Researcher: The target is a DUF2288 domain-containing protein from Cyanobacteriota.

Target sequence: MGNIHEQLLEELAEVEWSDLIPHAQRDALIVVSDSLNLIEVAEAIAGDRVAQVQNWIGEKLLEKPTQEQLSDWNSHPDNLFNTLIVQPFVLIQAVV

Starting nanobody, numbered sequentially along the chain: QVQLQESGGGLVQPGGSLRLSCAASGFDVALAAMSWVRQAPGEGREWVSSIMPIGFNTRYADSVKGRFTIARDNVKNTLYLLMDSLKSDDTAVYYCARARDPKSLPADSWGQGTQVTVSS

In silico complex, binder last:
């Protein structure tokens, strides 16, 4: 197995909301709480750590975007997000 | 509030194909571990396949590996099981389940099931 951690580091990108709109339209975005490390979340999903991912979902640390969030972001298309792709989803975390 | 409804079962000849659907409501299919489980007449329930939350990681029982494909449509909130090369041993009621552990038979939600019959 290749080094998934290094692959994810290479794939981590900072993108504008405008680039994420197509993914929002196909309901592919997962919002990651600022209390979590985006690489660690992606590693857990890719590494099939089901219980850990389910715990984060139950604690609302991983969620689909709310309509209020989408409306706000559509009004500010140059807002920046850190992103990682875990097919078919795109994990996003607002840049602090 | 959580509801799962299977459909797409039927009678097929050996070697045939079917696509099962599981319509879900009350939760997001993408955010749950989802499984197909089957029960043949006079048998206990047997795990068939699972798909993991968020990712596309899938798992299959050895008895169906290479023949069945689990899939998820997040927009329609629907789980699928594509069954190819069906055998008489695949005859069973197929259930869609929301499971915390992909190989655990105790699930927190189940559908009513759909009958698949493979007869020569």
């Amino acid at each position: 197995m290749g080094n998934i951690h290094e692959q994810l580091l290479e794939e981590l990108a900072e993108v504008e909301w405008s680039d994420l709109i197509p993914h929002a339209q196909r309901d592919a975005l997962i919002v990651v709480s600022d209390s979590l490390n985006l690489i660690e979340v992606a590693e857990a999903i890719a590494g099939d750590r089901v219980a850990q991912v389910q715990n984060w979902i139950g604690e609302k640390l991983l969620e689909k975007p709310t309509q209020e969030q989408l409306s706000d972001w559509n009004s500010h298309p140059d807002n920046l997000f850190n992103t990682l792709i875990v097919q078919p989803f795109v994990l996003i975390q607002a840049v602090v | 509030q959580v509801q799962l409804q299977e459909s797409g079962g039927g009678l097929v000849q050996p070697g045939g194909s079917l696509r099962l659907s599981c319509a879900a409501s009350g939760f997001d299919v993408a955010l749950a571990a989802m499984s197909w489980v089957r029960q043949a007449p006079g048998e206990g329930r047997e795990w068939v396949s699972s798909i993991m939350p968020i990712g596309f990681n899938t798992r299959y029982a050895d008895s169906v590996k290479g023949r069945f494909t689990i899939a998820r449509d997040n927009v329609k909130n629907t789980l699928y099981l594509l069954m190819d090369s069906l055998k008489s041993d695949d005859t069973a009621v197929y259930y869609c389940a929301r499971a915390r552990d992909p190989k655990s038979l105790p699930a927190d939600s189940w559908g009513q099931g759909t009958q698949v019959t493979v007869s020569s």

Modeller: All structures and binding outcomes here are computed predictions, not measurements.

Researcher: What is the verdict on the binder mutations Leu31Tyr, Gly55Tyr and Asn57Tyr?

Modeller: Predicted to be detrimental. In the starting binder, CDR1's Leu31 rests against target Ile57. In CDR2, Gly55 grazes target Ile45 and Gln87 through Phe89, while Asn57 hydrogen-bonds to the target backbone at Ile45 and Ala46. The variant cannot be placed reliably, and the start remains the current lead.

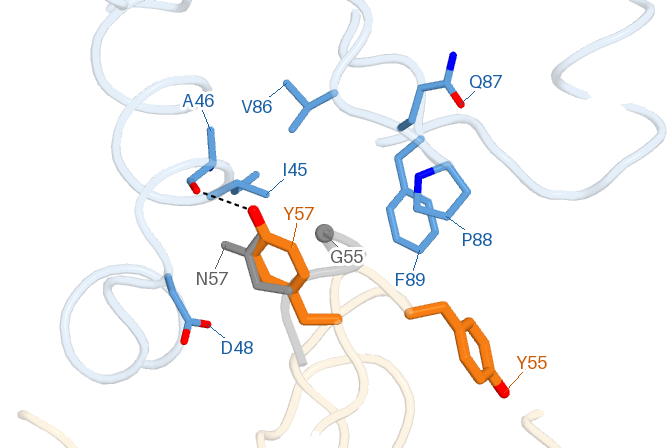
Asn57Tyr and Gly55Tyr, with old side chains gray, new ones orange, and target residues including Ile45, Ala46 and Gln87 blue. In every panel, a dashed line is a polar contact in that particular model; the text counts only contacts that most of the models share.

Researcher: Would switching to Ala99Gln improve on the current lead?

Modeller: No, a predicted setback. Ala99 in CDR3 hydrogen-bonds through its backbone to target Gln54. Glutamine could in principle keep that bond, and without a dependable pose the loss is unexplained.

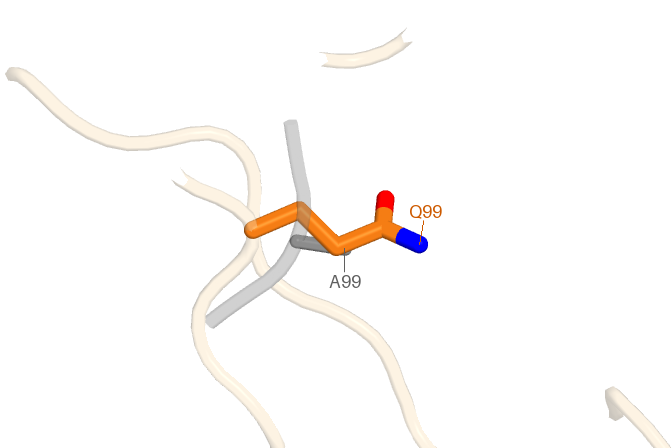
Ala99Gln, with no target residue close enough to draw.

Researcher: Does the Ile54Leu, Gly55Trp and Phe56Ile variant lose or gain affinity?

Modeller: It loses predicted affinity. The binder's Ile54 nestles among target Ile30, Ile45, Ile57 and Phe89, and its Phe56 lies against target Gln87 and Pro88. Reshaping CDR2 may spoil this largely hydrophobic fit, though the new arrangement is uncertain.

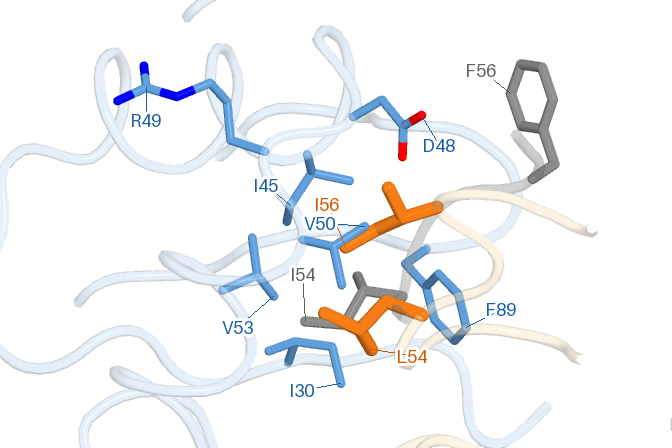
Ile54Leu and Phe56Ile, with target residues including Ile30, Ile45 and Phe89.

Researcher: Does Ala33Ile weaken or strengthen binding?

Modeller: It greatly strengthens modelled binding and becomes the current lead. In CDR1, alanine scarcely reaches target Val50 and Gln54, whereas isoleucine sits against them, probably filling a gap beside that helix. Elsewhere, binder Pro53 shifts from target Val50 to Ile57, binder Val75 meets target Arg26, and binder Ala99 loses its backbone hydrogen bond.

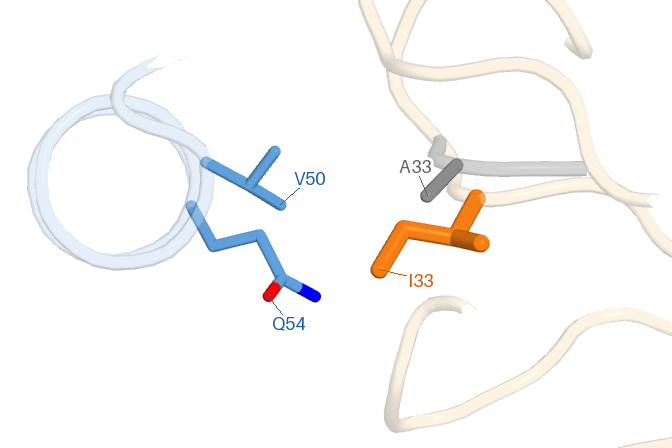
Ala33Ile with target Val50 and Gln54.

Researcher: Ile33Leu, Gly55Leu and Phe56Asp: good idea or bad idea for binding?

Modeller: Bad idea; predicted binding drops sharply. The mutations alter the new helix contact, add bulk beside target Ile45, and remove the ring lying on target Gln87 and Pro88. No trustworthy pose emerges, and their effects cannot be separated.

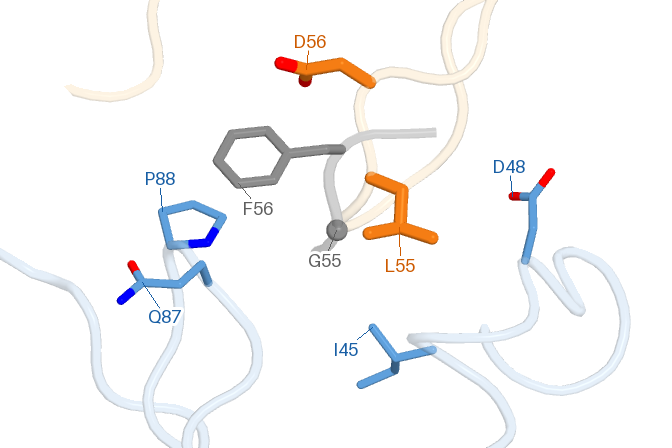
Gly55Leu and Phe56Asp with target Ile45, Asp48, Gln87 and Pro88.

Researcher: What is the verdict on Ala32Ser, Phe56Asp and Arg59Tyr?

Modeller: Neutral in the prediction, so the current lead stays. Binder residue 32 has no steady contact either way, and Asp56 only skims target Gln87 and Pro88. In CDR2, Tyr59 replaces arginine's salt bridge to target Asp48 with a hydrogen bond and packing. The result suggests that Phe56Asp is not the previous round's main problem.

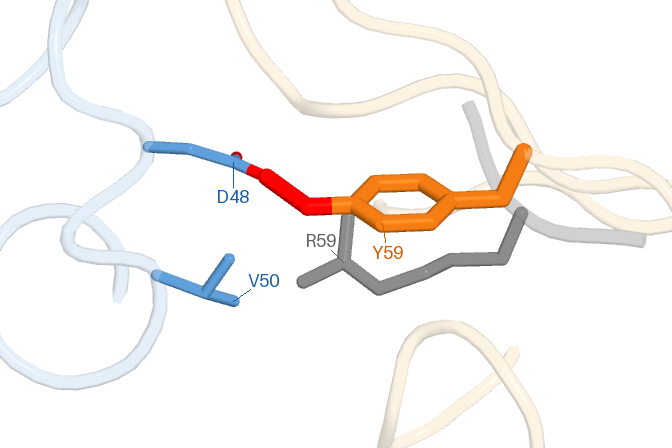
Arg59Tyr with target Asp48 and Val50.

Researcher: Would adopting Phe56Gly, Arg59Tyr and Arg100Val improve on the current lead?

Modeller: Yes, a predicted improvement, and all three carry forward. Tyr59 again engages target Asp48, but Gly56 gives up the ring's packing, and Val100 in CDR3 loses arginine's backbone hydrogen bond to target Gln54. Binder Asn57 also releases target Ile45, and binder Val75 leaves target Arg26. These contacts do not explain the gain.

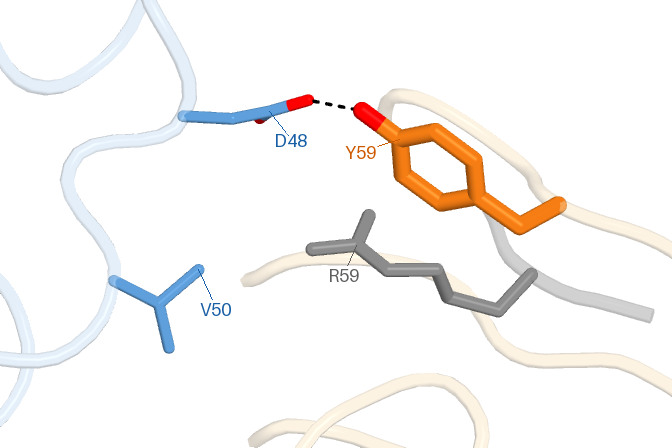
Arg59Tyr beside target Asp48 and Val50.

Researcher: Does Gly55Asp lose or gain affinity relative to the current lead?

Modeller: It loses a great deal of predicted affinity. Glycine brushes target Ile45, Val86 and Gln87, while the variant has no reliable placement. Since tyrosine, tryptophan and leucine here also appear in losing variants, there is probably little room for a side chain, or the loop needs glycine's backbone freedom.

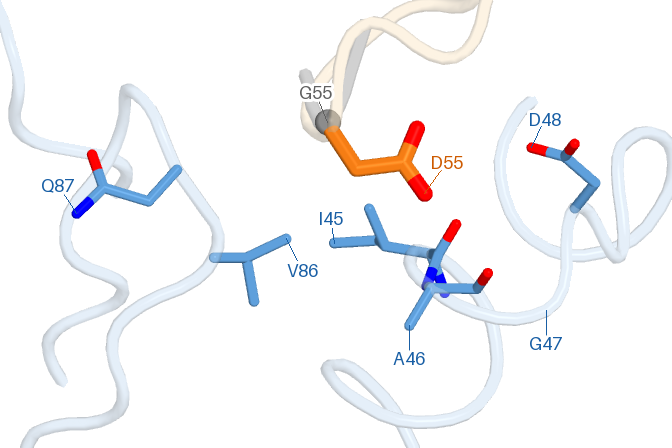
Gly55Asp laid onto the earlier pose, with target residues including Ile45, Val86 and Gln87.

Researcher: Do Ala32Ser, Met52Ser and Tyr59Arg weaken or strengthen binding?

Modeller: They strengthen computed binding, and this becomes the current lead. In CDR2, Met52 only grazes target Asp48 and Val50, whereas Ser52 hydrogen-bonds to Asp48, and Arg59 restores the salt bridge there. A hydroxyl and a positive charge both suit a carboxylate. Binder Ser32 makes no steady contact, but framework Asn74 gains hydrogen bonds to target Asp27 and Lys64. No single mutation can take the credit.

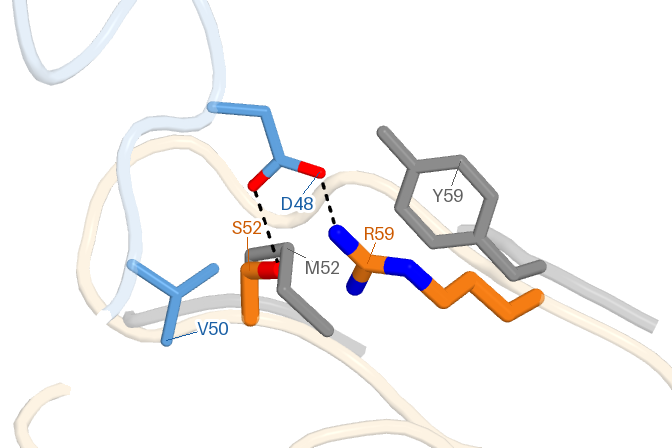
Met52Ser and Tyr59Arg with target Asp48 and Val50.

Researcher: Are Ile33Leu, Pro53Leu and Arg59Tyr a good or bad idea?

Modeller: Bad; expected binding falls steeply. Leu33 hardly reaches target Val50 and Gln54, suggesting that isoleucine's shape matters. Binder residue 53 moves from target Gln54 and Ile57 to Val53 and Gln54. Tyr59 trades the salt bridge for a hydrogen bond and packing, and binder Asn74 loses its bonds to the target's Asp27 and Lys64 side chains.

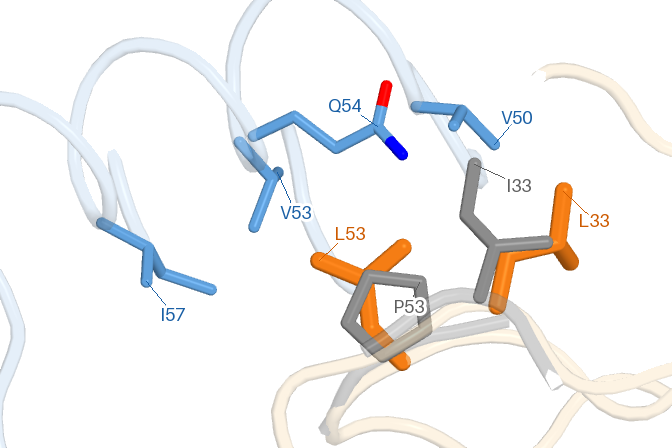
Pro53Leu and Ile33Leu with target Val50, Val53, Gln54 and Ile57.

Researcher: Your verdict on Leu31Ile, Arg59Asp and Pro102Asn?

Modeller: Predicted to be highly detrimental, with no credible pose. The original residues meet target Ile57, Asp48 and Val50, respectively. Asp59 may repel target Asp48, and polar Asn102 in CDR3 may suit the valine less well than proline does.

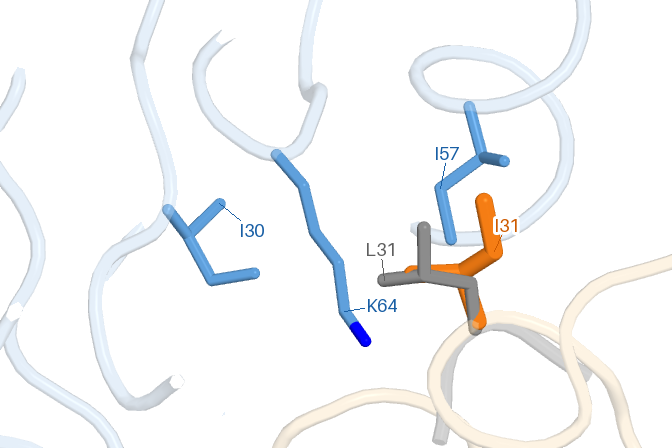
Leu31Ile with target Ile30, Ile57 and Lys64.

Researcher: Would Leu31Asn alone improve on the current lead?

Modeller: No, a large predicted setback. The variant's placement is uncertain, but a polar amide probably cannot reproduce leucine's particular hydrophobic fit against target Ile57.

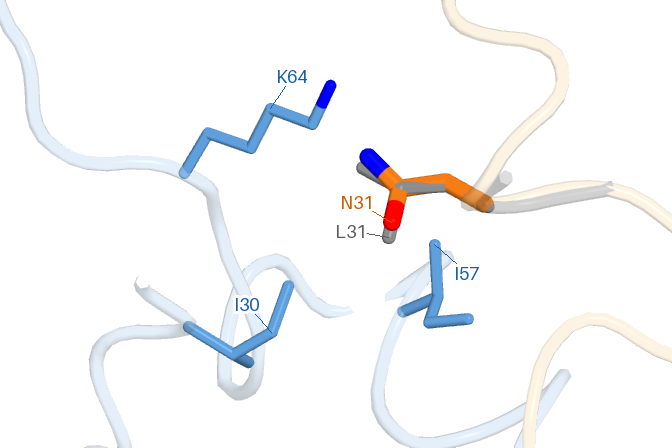
Leu31Asn laid onto the earlier pose, with target Ile30, Ile57 and Lys64.

Researcher: Is affinity lost or gained with Asp28Glu, Leu31Tyr and Ser52Lys?

Modeller: Much predicted affinity is lost, and the pose is unresolved. In the current lead, CDR1's Asp28 forms a salt bridge with target Lys64, Leu31 meets target Ile57, and Ser52 bonds to target Asp48. Every replacement is larger, so crowding is plausible.

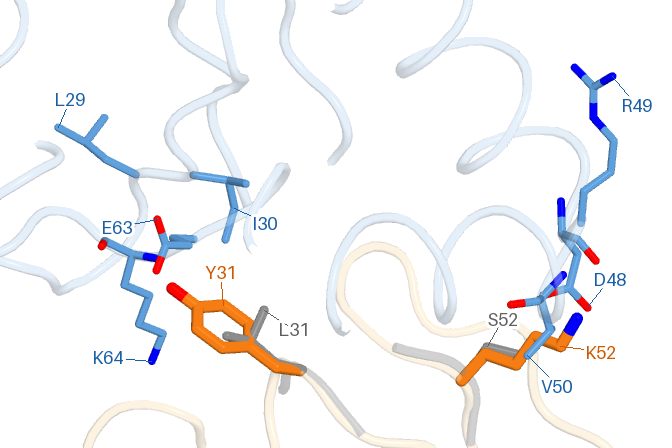
Leu31Tyr and Ser52Lys laid onto the earlier pose, with target residues including Ile30, Asp48 and Lys64.

Researcher: Do Asp28Asn, Ser52Ile and Pro53Ala weaken or strengthen binding?

Modeller: They greatly weaken modelled binding, leaving no dependable pose. They remove the charge facing target Lys64, the hydroxyl bonding to target Asp48, and the ring against target Gln54 and Ile57. Any of these could contribute.

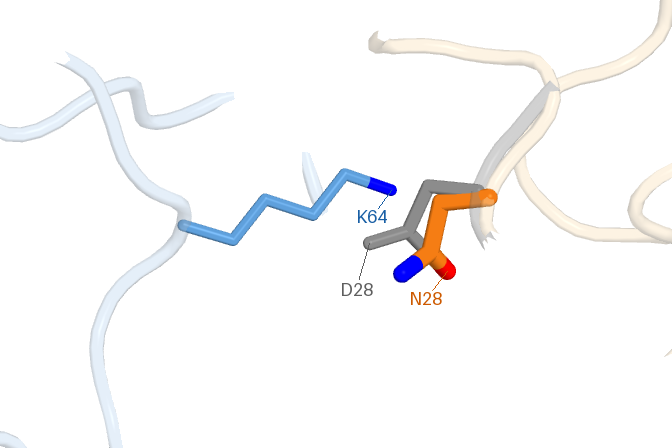
Asp28Asn laid onto the earlier pose, with target Lys64.

Researcher: Val100Phe: good idea or bad idea?

Modeller: Bad idea; predicted binding drops. Neither residue steadily touches the target, so the effect is probably indirect. Binder Ile33 exchanges its packing against target Gln54 for a backbone hydrogen bond, and binder Asn74 loses its bonds to target Asp27.

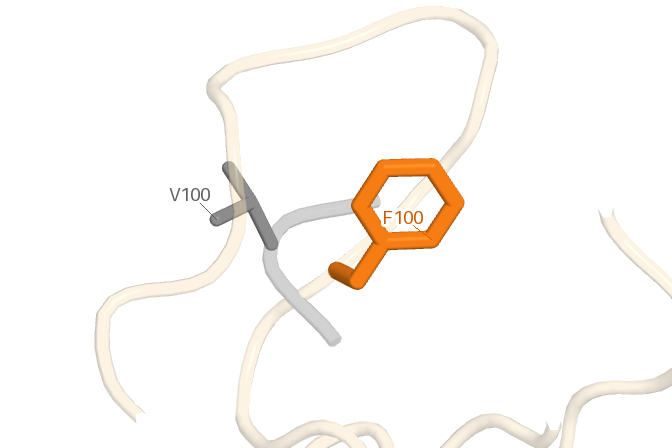
Val100Phe, with no target residue near enough to draw.

Researcher: What is the verdict on Pro53Tyr, Arg59Phe and Val100Leu?

Modeller: Strongly detrimental in the prediction, with no reliable placement. Tyrosine may be too bulky where proline meets target Gln54 and Ile57, and phenylalanine offers target Asp48 neither a charge nor a hydrogen bond. Binder Val100 has no steady contact to lose.

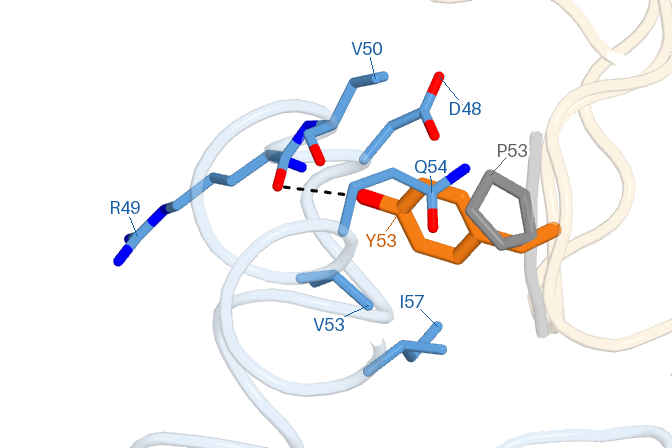
Pro53Tyr with target residues including Val53, Gln54 and Ile57.

Researcher: Would Leu31Phe, Arg59Tyr and Pro102Val improve on the current lead?

Modeller: No, a computed setback. Phe31 keeps target Ile57 and adds Ile30, Glu63 and Lys64, while Val102 retains proline's contact with target Val50. However, Tyr59 forfeits the salt bridge to target Asp48, and binder Asn74 loses its bonds to target Asp27 and Lys64. Broader packing apparently does not compensate.

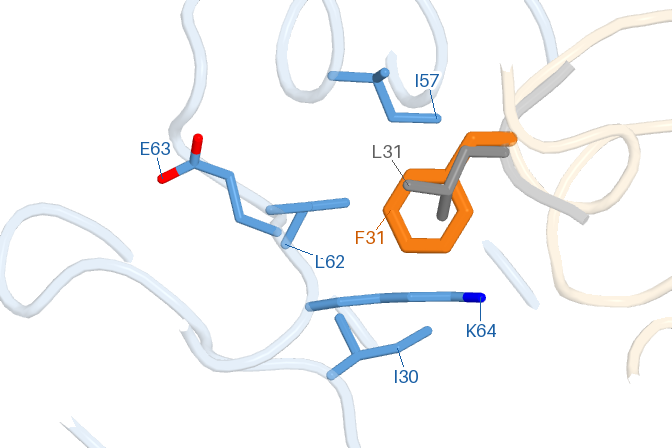
Leu31Phe with target Ile30, Ile57, Leu62, Glu63 and Lys64.

Researcher: Does the Leu31Tyr, Ile54Val and Ala99Ser variant lose or gain affinity?

Modeller: It loses predicted affinity heavily, and its pose is uncertain. Tyrosine adds bulk beside target Ile57, while valine may underfill the space among target Ile30, Ile45 and Phe89. Binder Ala99 makes no lasting contact in the current lead.

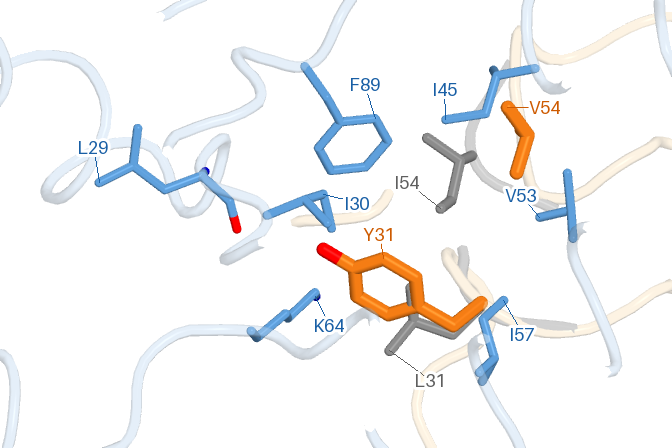
Ile54Val and Leu31Tyr laid onto the earlier pose, with target residues including Ile30, Ile45, Ile57 and Phe89.

Researcher: Do Ala30Phe, Ile33Ala and Arg59Tyr weaken or strengthen binding?

Modeller: They greatly weaken expected binding. CDR1's Phe30 meets target Phe89 as alanine does, but Ala33 loses target Val50 and only brushes Gln54, probably reopening the gap. Tyr59 again replaces the salt bridge with a hydrogen bond and packing. Binder Pro53 also leaves target Ile57, and binder Asn74 leaves target Phe89.

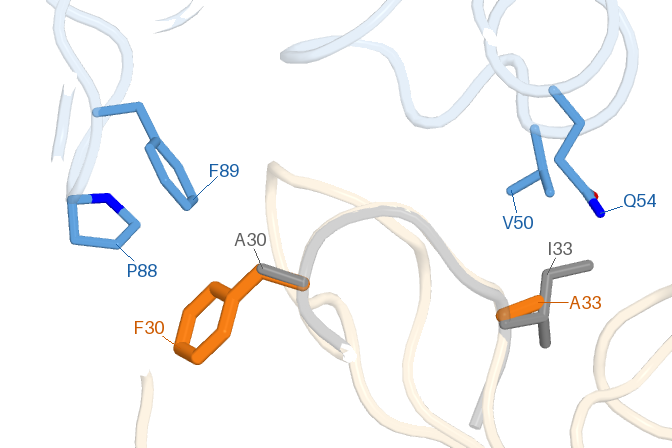
Ile33Ala and Ala30Phe with target Val50, Gln54, Pro88 and Phe89.

Researcher: Which design is best overall?

Modeller: The ninth round's variant, which is predicted to bind far better than the start, with a confidently modelled interface. It carries Ala32Ser, Ala33Ile, Met52Ser, Phe56Gly and Arg100Val.

Its sequence: QVQLQESGGGLVQPGGSLRLSCAASGFDVALSIMSWVRQAPGEGREWVSSISPIGGNTRYADSVKGRFTIARDNVKNTLYLLMDSLKSDDTAVYYCARAVDPKSLPADSWGQGTQVTVSS

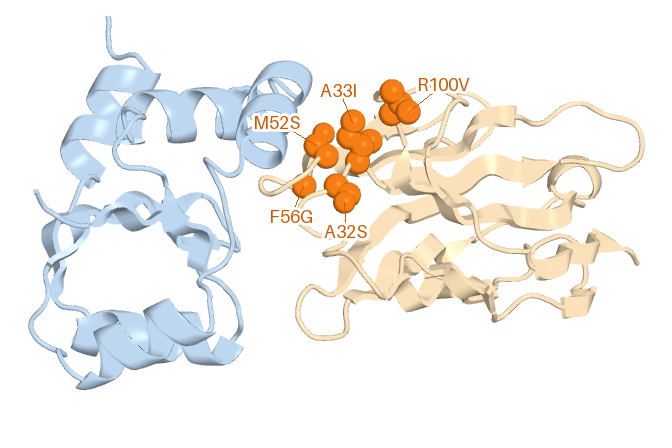
The final complex, with the target pale blue, the binder pale orange, and side chains that differ from the start as orange spheres.

Researcher: What does this target want from a binder?

Modeller: The predictions favor closely fitted hydrophobic side chains. The clearest case is binder Ile33 against target Val50 and Gln54. Binder Leu31, Pro53 and Pro102 line the same helix, and binder Ile54 sits among target Ile30, Ile45 and Phe89.

Around these, they favor polar partners: binder Ser52 and Arg59 for target Asp48, binder Asp28 for target Lys64, and binder Asn74 for target Asp27 and Lys64. Binder position 56 can do without a ring.

They favor keeping glycine at binder position 55 and avoiding asparagine at 31, alanine at 33, glutamine at 99 and phenylalanine at 100. Aromatics at 31 and replacements at 53 or 54 also fare poorly, though that evidence comes only from combined mutations.